Scientist: How does a nanobody grip a surface where greasy side chains lie among amides and charges, spread over helices, strands and loops? That is the problem at this site on a DUF6968 domain-containing protein from Phenylobacterium.

The target is: MTTPAIAERIFESPDGPVRLQIFPPQPDGQDWRCDYEIEGLSGEGQGHGMGVDGLQALYNALQGAHIKLLMSEHGRTGRLTWLEQTDLTLPLPAYLTADDVRASPPV

The starting nanobody is: QVQLQESGGGLVQAGGSLRLSCAASGNISRINDVGWYRQAPGKEREFVAGIIYGFTIYADSVKGRFTISRDNAKNTVYLQMNSLKPEDTAVYYCAATDRIRVRTYWGQGTQVTVSS

This is the structural model for those sequences.
Amino acid sequence: MTTPAIAERIFESPDGPVRLQIFPPQPDGQDWRCDYEIEGLSGEGQGHGMGVDGLQALYNALQGAHIKLLMSEHGRTGRLTWLEQTDLTLPLPAYLTADDVRASPPV
Amino acid sequence: QVQLQESGGGLVQAGGSLRLSCAASGNISRINDVGWYRQAPGKEREFVAGIIYGFTIYADSVKGRFTISRDNAKNTVYLQMNSLKPEDTAVYYCAATDRIRVRTYWGQGTQVTVSS
């Protein structure tokens, strides 16, 4: 990764900080792709969102990252926080709740 | 254009099992998410299970009893429903979403009735 992140957030967890980094949306064929990385989680921390433009790709990347954080070991048990709250202040698809995501089996 | 066809619904006694199938055809290359929803009479449609952003997610009310799976070679999504209860009685809908184009495609629905 040679391109700097455009935004980040650091979450609190019992095993140390968890860092989400969002990278610049970029063209990917006729669509756009926005990569993200999460450091400090067990398992694979990388992902991306796709969109018709950079903004939609960014929005979808944030949703995917949010789901991955909620499904992590500490996300599922309410031990992953931001500003000492389990509400991580990231978007979700309207038909999902954070509780539904946390209740699902781990990947 | 995407077409979805559900099958596998029916009448079953409490404690029984059913397996729903959802076959997809058409321009499915842009479909990002797939899932199952249900609607009981007089109630709003609710999420049951889905494969969303590559994650398998279940509503809390069906966790441990229902399993969603996908056969990519057949473009088919399944819902295995075990330990069925009368409150699972509903029309079950398959949905497929092109999140990029903001299009959700729905099947016709299949009735599941769980008798006591």

Colleague: It has to cover nonpolar surface without stranding polar groups. All structures and binding outcomes here are computed estimates, not measurements. Numbering runs sequentially along each chain, not by an antibody scheme.

Scientist: Take the binder substitutions Asp33Glu+Phe55Leu. Asp33 in CDR1 grazes target Tyr95, while Phe55 in CDR2 rests on the target's helical Ile67, Lys68 and Met71. Does this variant bind about as well as the start?

Colleague: No, it is predicted to bind worse, with no reliable pose. Leucine may cover the helix less fully, but either substitution could be responsible.

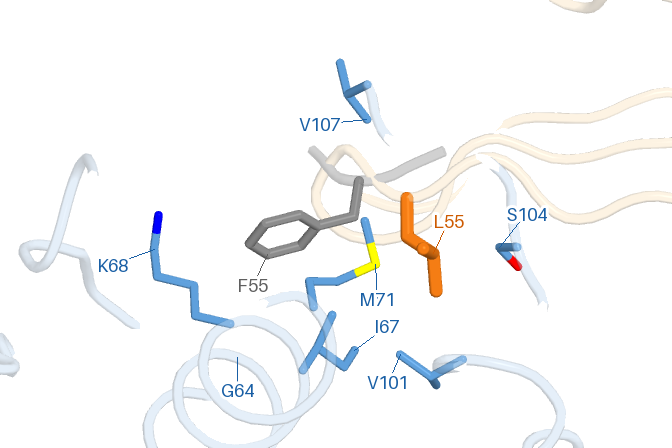
Phe55Leu near target Ile67, Lys68 and Met71, with the old side chain gray, the new one orange and target residues blue. The close-ups each come from a single predicted structure, whose polar contacts are dashed; the description keeps to bonds found in a majority of the models.

Scientist: How would Phe55Gln alone change the interaction with that patch?

Colleague: It is expected to weaken it. The binder's placement is uncertain, but a polar amide probably suits isoleucine and methionine poorly.

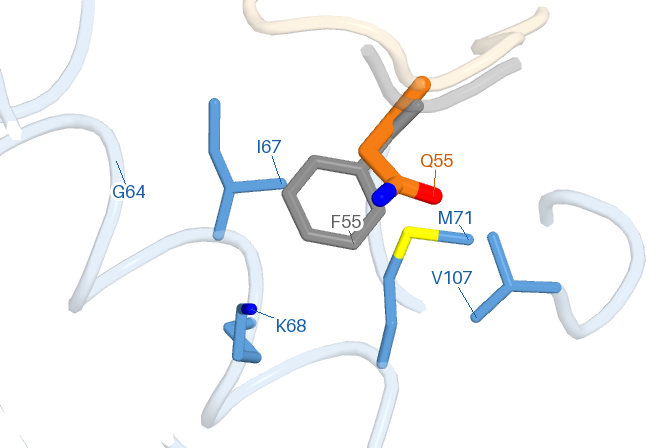
Phe55Gln beside target Ile67, Lys68 and Met71.

Scientist: Binder Ile57, also in CDR2, lies against target Leu96, Asp100 and Val101. Is Ile57His bad news?

Colleague: Yes, predicted binding falls, and no dependable pose emerges. A flat, polar ring may fit badly against leucine and valine.

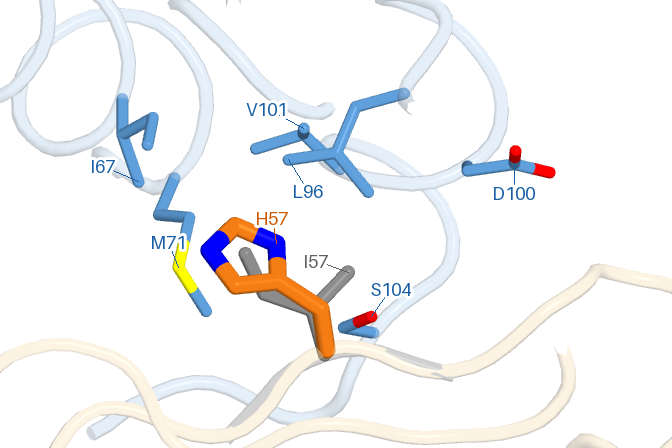
Ile57His laid onto the earlier design's pose, near target Leu96, Asp100 and Val101.

Scientist: Does Phe55Gly, removing the ring from target Ile67, Lys68 and Met71, disrupt association?

Colleague: Yes, modelled association suffers. The geometry is unresolved, but glycine offers no side chain for packing and may loosen CDR2.

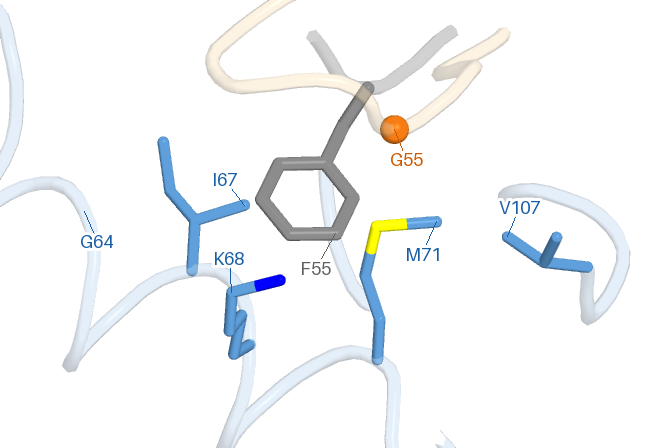
Phe55Gly beside target Ile67, Lys68 and Met71.

Scientist: Is Ile57Phe likely to harm binding at target Leu96, Asp100 and Val101?

Colleague: Yes, it is predicted to be harmful, again without a trustworthy pose. Phenylalanine is nonpolar, so shape seems to matter as well as greasiness.

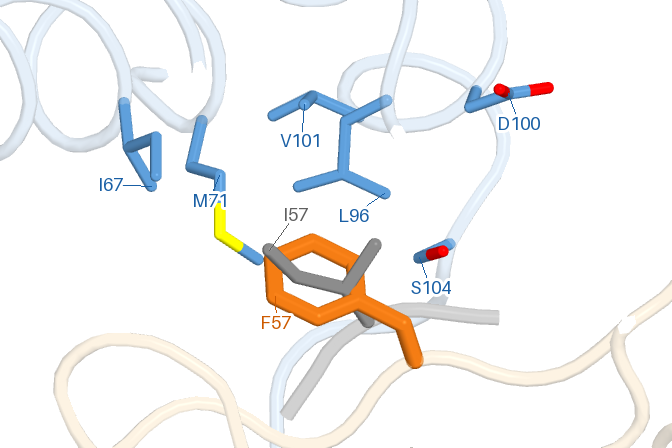
Ile57Phe near target Leu96, Asp100 and Val101.

Scientist: Suppose the starting design acquires Ile52Leu+Arg99Asn. Its CDR2 Ile52 touches target Tyr95 and Leu96; its CDR3 Arg99 touches target Asn60 and makes a backbone hydrogen bond to Gln56. Which way does binding move?

Colleague: Downward, the prediction says, so the start remains the current lead. With two substitutions and no settled pose, I can't separate altered branching from the loss of arginine's reach and charge.

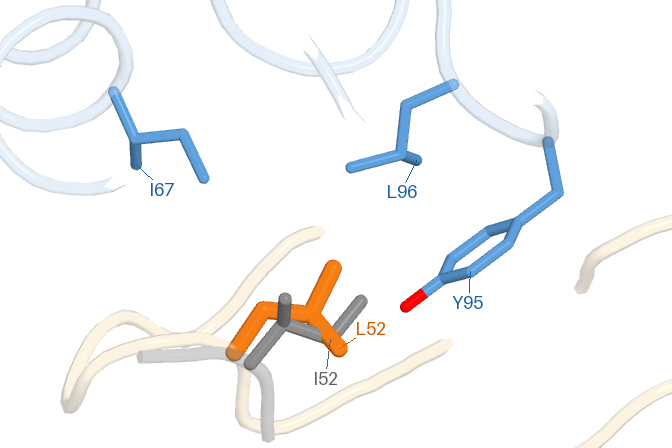
Ile52Leu near target Ile67, Tyr95 and Leu96.

Scientist: Binder Thr56 in CDR2 only brushes target Met71, Ser104 and Pro105. True or false: Thr56His and the current lead bind about equally?

Colleague: True, as computed, and threonine stays. Histidine skims the same residues, probably burying little. Binder Arg101 loses its salt bridge to target Asp31 and its contact with Val52, without evident net cost.

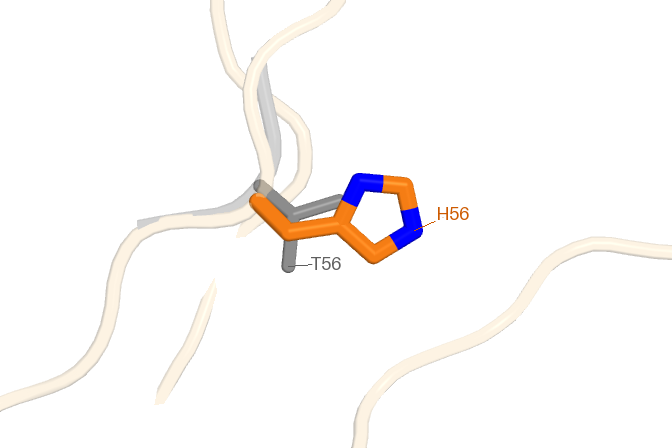
Thr56His, with no target residue close enough to draw.

Scientist: How would Phe55Tyr, adding a hydroxyl to the ring on target Ile67, Lys68 and Met71, change the interaction?

Colleague: It is predicted to strengthen it greatly, and this variant becomes the current lead. Tyrosine covers the same three residues. Elsewhere, binder Arg99 trades packing on target Asn60 for a backbone hydrogen bond, and binder Val102 meets target Gln56. Binder Tyr53 and Ile100 each lose a hydrogen bond, to target Asn60 and Gln56 respectively. The ring presumably preserves the fit, but these contacts don't explain so large a gain.

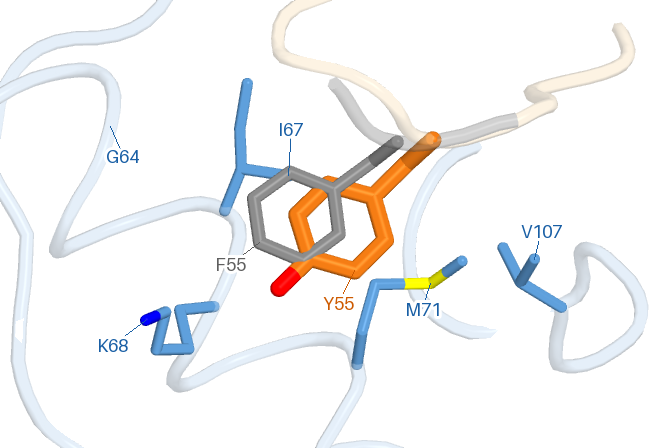
Phe55Tyr beside target Ile67, Lys68 and Met71.

Scientist: Binder Ile57 now touches target Leu96 and Val101. Is Ile57Trp bad news?

Colleague: Yes, expected binding drops sharply, and the binder can't be placed reliably. Histidine, phenylalanine and tryptophan together suggest a space that fits a branched aliphatic side chain better than a ring.

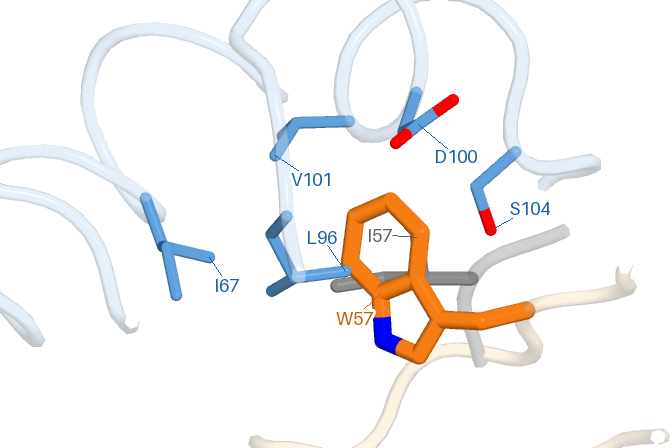
Ile57Trp near target Leu96, Asp100 and Val101.

Scientist: Does Thr56Val, at that glancing contact with target Met71, Ser104 and Pro105, disrupt association?

Colleague: No, predicted association improves, and the substitution is kept. Valine makes the same faint contacts, while binder Ile52 loses target Leu96, so the contacts offer no explanation. Swapping hydroxyl for methyl might favor a useful CDR2 conformation.

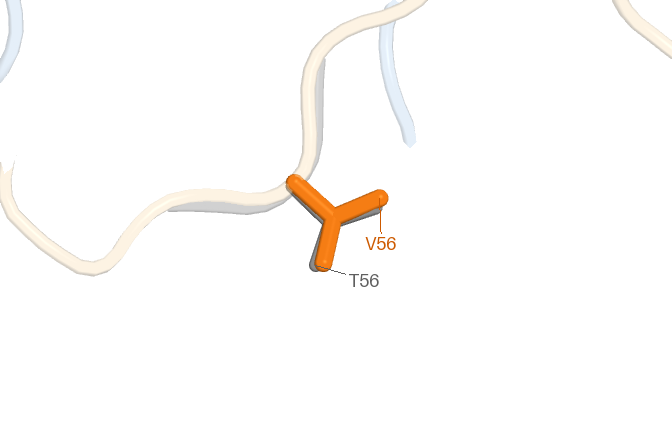
Thr56Val, with no target residue close enough to draw.

Scientist: In the binder's CDR2, Tyr53 lies across target Asn60, Gln63, Gly64 and Ile67, hydrogen bonding to Gln63 and the Asn60 backbone. Binder Tyr58 touches target Pro105 and bonds through its backbone to Ser104. Is Tyr53Ser+Tyr58Phe likely to be harmful?

Colleague: Yes, severely so in the prediction, which gives no credible pose. I suspect serine is too short to replace that ring and its hydroxyl, though neither substitution is isolated.

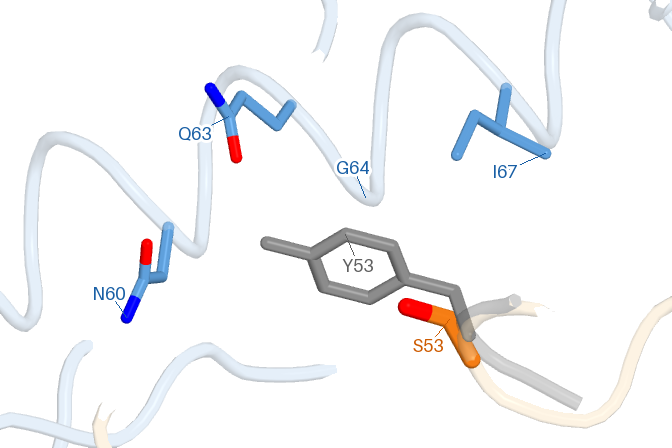
Tyr53Ser near target Asn60, Gln63, Gly64 and Ile67.

Scientist: If the current lead acquires Tyr53Asn+Val102Ala, changing that same tyrosine and the CDR3 valine against target Gln56, where does binding go?

Colleague: Far downward, as modelled, with the pose again uncertain. Both variants lacking Tyr53 fare very poorly, which implicates it, but trimming the valine could contribute.

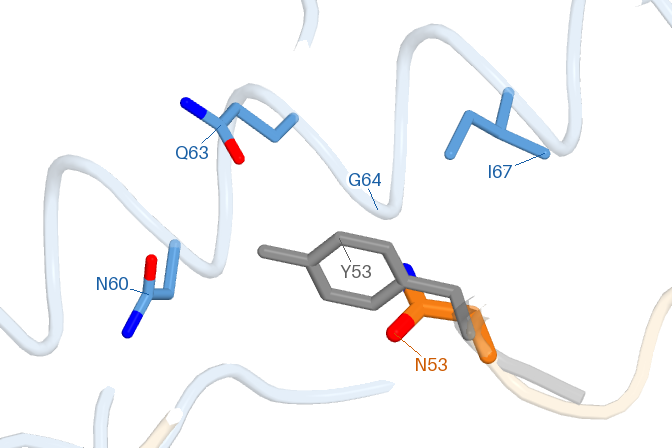
Tyr53Asn near target Asn60, Gln63, Gly64 and Ile67.

Scientist: Binder Val56 scarcely reaches target Met71, Ser104 and Pro105. Is it true that Val56Pro binds about as well as the current lead?

Colleague: No, it is predicted to bind far worse. Proline reaches target Val107 and binder Tyr58 gains packing on target Ser104. However, backbone hydrogen bonds from binder Asp60 to target Asp100 and binder Arg99 to target Asn60 disappear. Proline restricts the backbone and lacks an amide hydrogen, so it may distort CDR2 where threonine, histidine and valine don't.

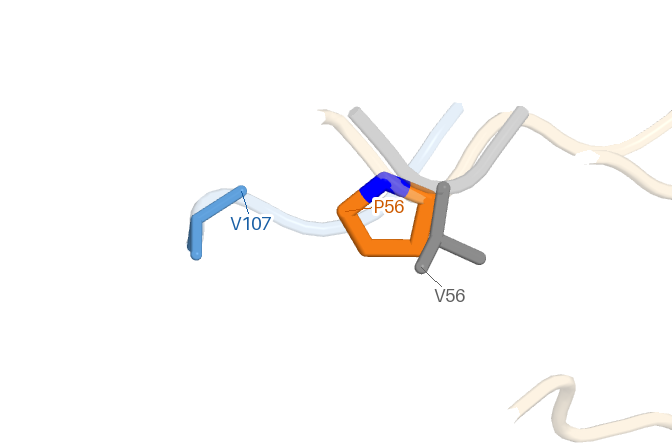
Val56Pro beside target Val107.

Scientist: Binder Tyr58 contacts target Ser104 and Pro105. Ile100 in CDR3 touches target Asp31, Met50, Gly51 and Val52, pairing backbones with Val52. How would Tyr58Val+Ile100Val change the interaction?

Colleague: It is expected to strengthen it, and both substitutions carry forward. The valines keep both backbone hydrogen bonds. Packing on target Pro105, Asp31 and Val52 goes, while Met50 and Gly51 stay covered and binder Asp60 gains target Ala103. Backbone bonding may matter more than bulk here, though neither valine can take the credit alone.

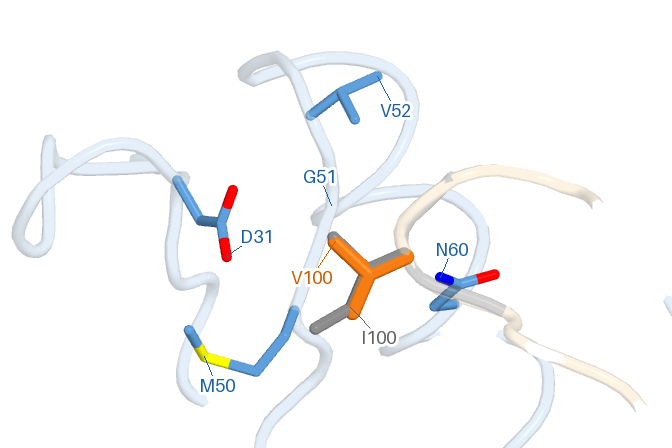
Ile100Val near target Asp31, Met50, Gly51 and Val52.

Scientist: Binder Tyr55 now rests on target Ile67 and Met71. Is Tyr55Ala bad news?

Colleague: Yes, computed binding is much weaker. Alanine keeps target Met71 but loses Ile67, probably because a methyl can't span both.

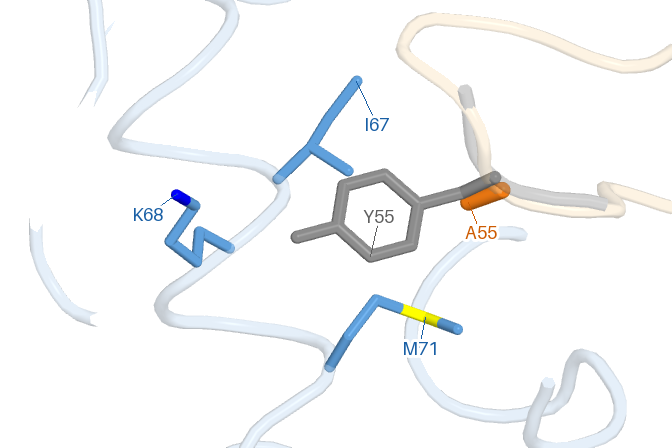
Tyr55Ala beside target Ile67, Lys68 and Met71.

Scientist: Binder Arg99 makes a backbone hydrogen bond to target Asn60. Does Arg99Gln disrupt association?

Colleague: Yes, predicted association weakens. Glutamine bonds to target Asp31 instead. Binder Val100 loses its backbone pairing, Arg101 its salt bridge to target Asp31, and binder Val102 its contact with target Gln56. Binder Arg30 and Tyr53 gain contacts, but apparently too little to offset an unseated CDR3.

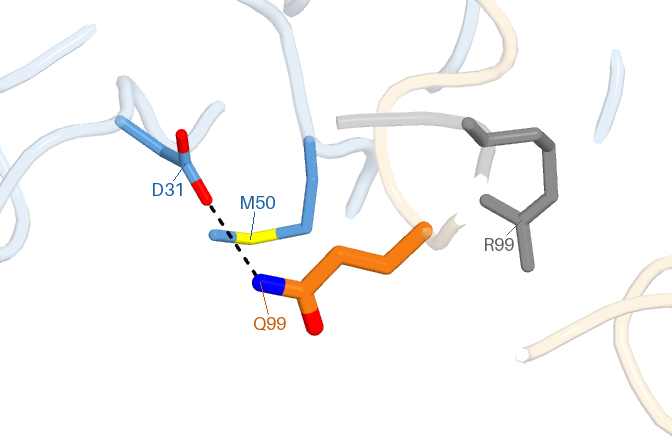
Arg99Gln near target Asp31 and Met50, with the old binder laid onto the new pose.

Scientist: Is Tyr55Thr, replacing the ring on target Ile67 and Met71, likely to be harmful?

Colleague: Yes, the predicted loss is large. Threonine still touches both residues, but CDR3 loses backbone bonds to target Asn60 and Val52 while gaining one to Gln56. A short side chain may reach the helix only by shifting the binder.

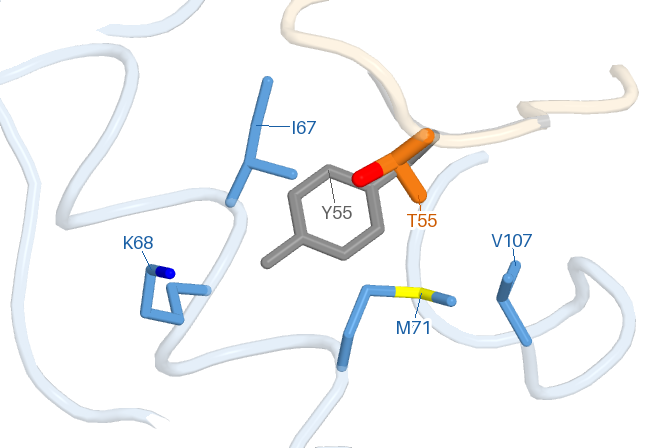
Tyr55Thr beside target Ile67, Lys68 and Met71.

Scientist: Which design comes out best overall?

Colleague: The one carrying Phe55Tyr+Thr56Val+Tyr58Val+Ile100Val. It is predicted to bind far better than the start, with a confidently modelled interface.

Its sequence is: QVQLQESGGGLVQAGGSLRLSCAASGNISRINDVGWYRQAPGKEREFVAGIIYGYVIVADSVKGRFTISRDNAKNTVYLQMNSLKPEDTAVYYCAATDRVRVRTYWGQGTQVTVSS

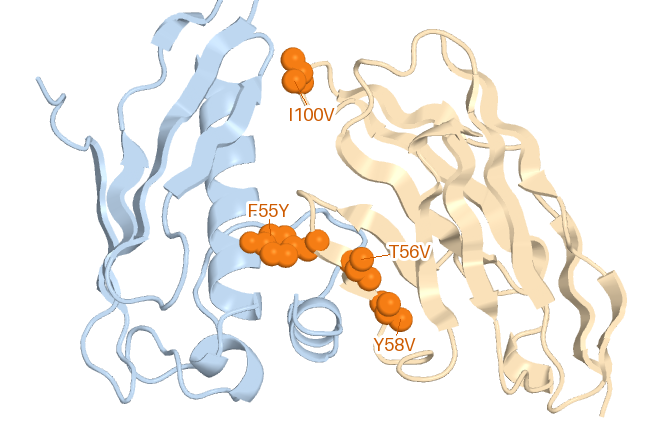
The final complex, with the target pale blue, the binder pale orange and side chains that differ from the start as orange spheres.

Scientist: So what does this target want from a binder?

Colleague: The predictions favor CDR2 aromatics against the target's helix: tyrosine at binder position 55 over target Ile67 and Met71, and probably tyrosine at 53 for both packing and hydrogen bonds. They favor isoleucine at 57 against target Leu96 and Val101, and valine at 56. Binder Tyr37, Phe47 and Ile52 cover target Tyr95, though their separate contributions are untested.

Valines at binder positions 58 and 100 are favored as a pair, keeping backbone bonds to target Ser104 and Val52. Arginine is preferred at binder position 99, apparently helping CDR3 stay seated. The predictions argue against small or nonaromatic polar residues at 55, aromatic rings at 57, proline at 56 and, less certainly, a short side chain at 53.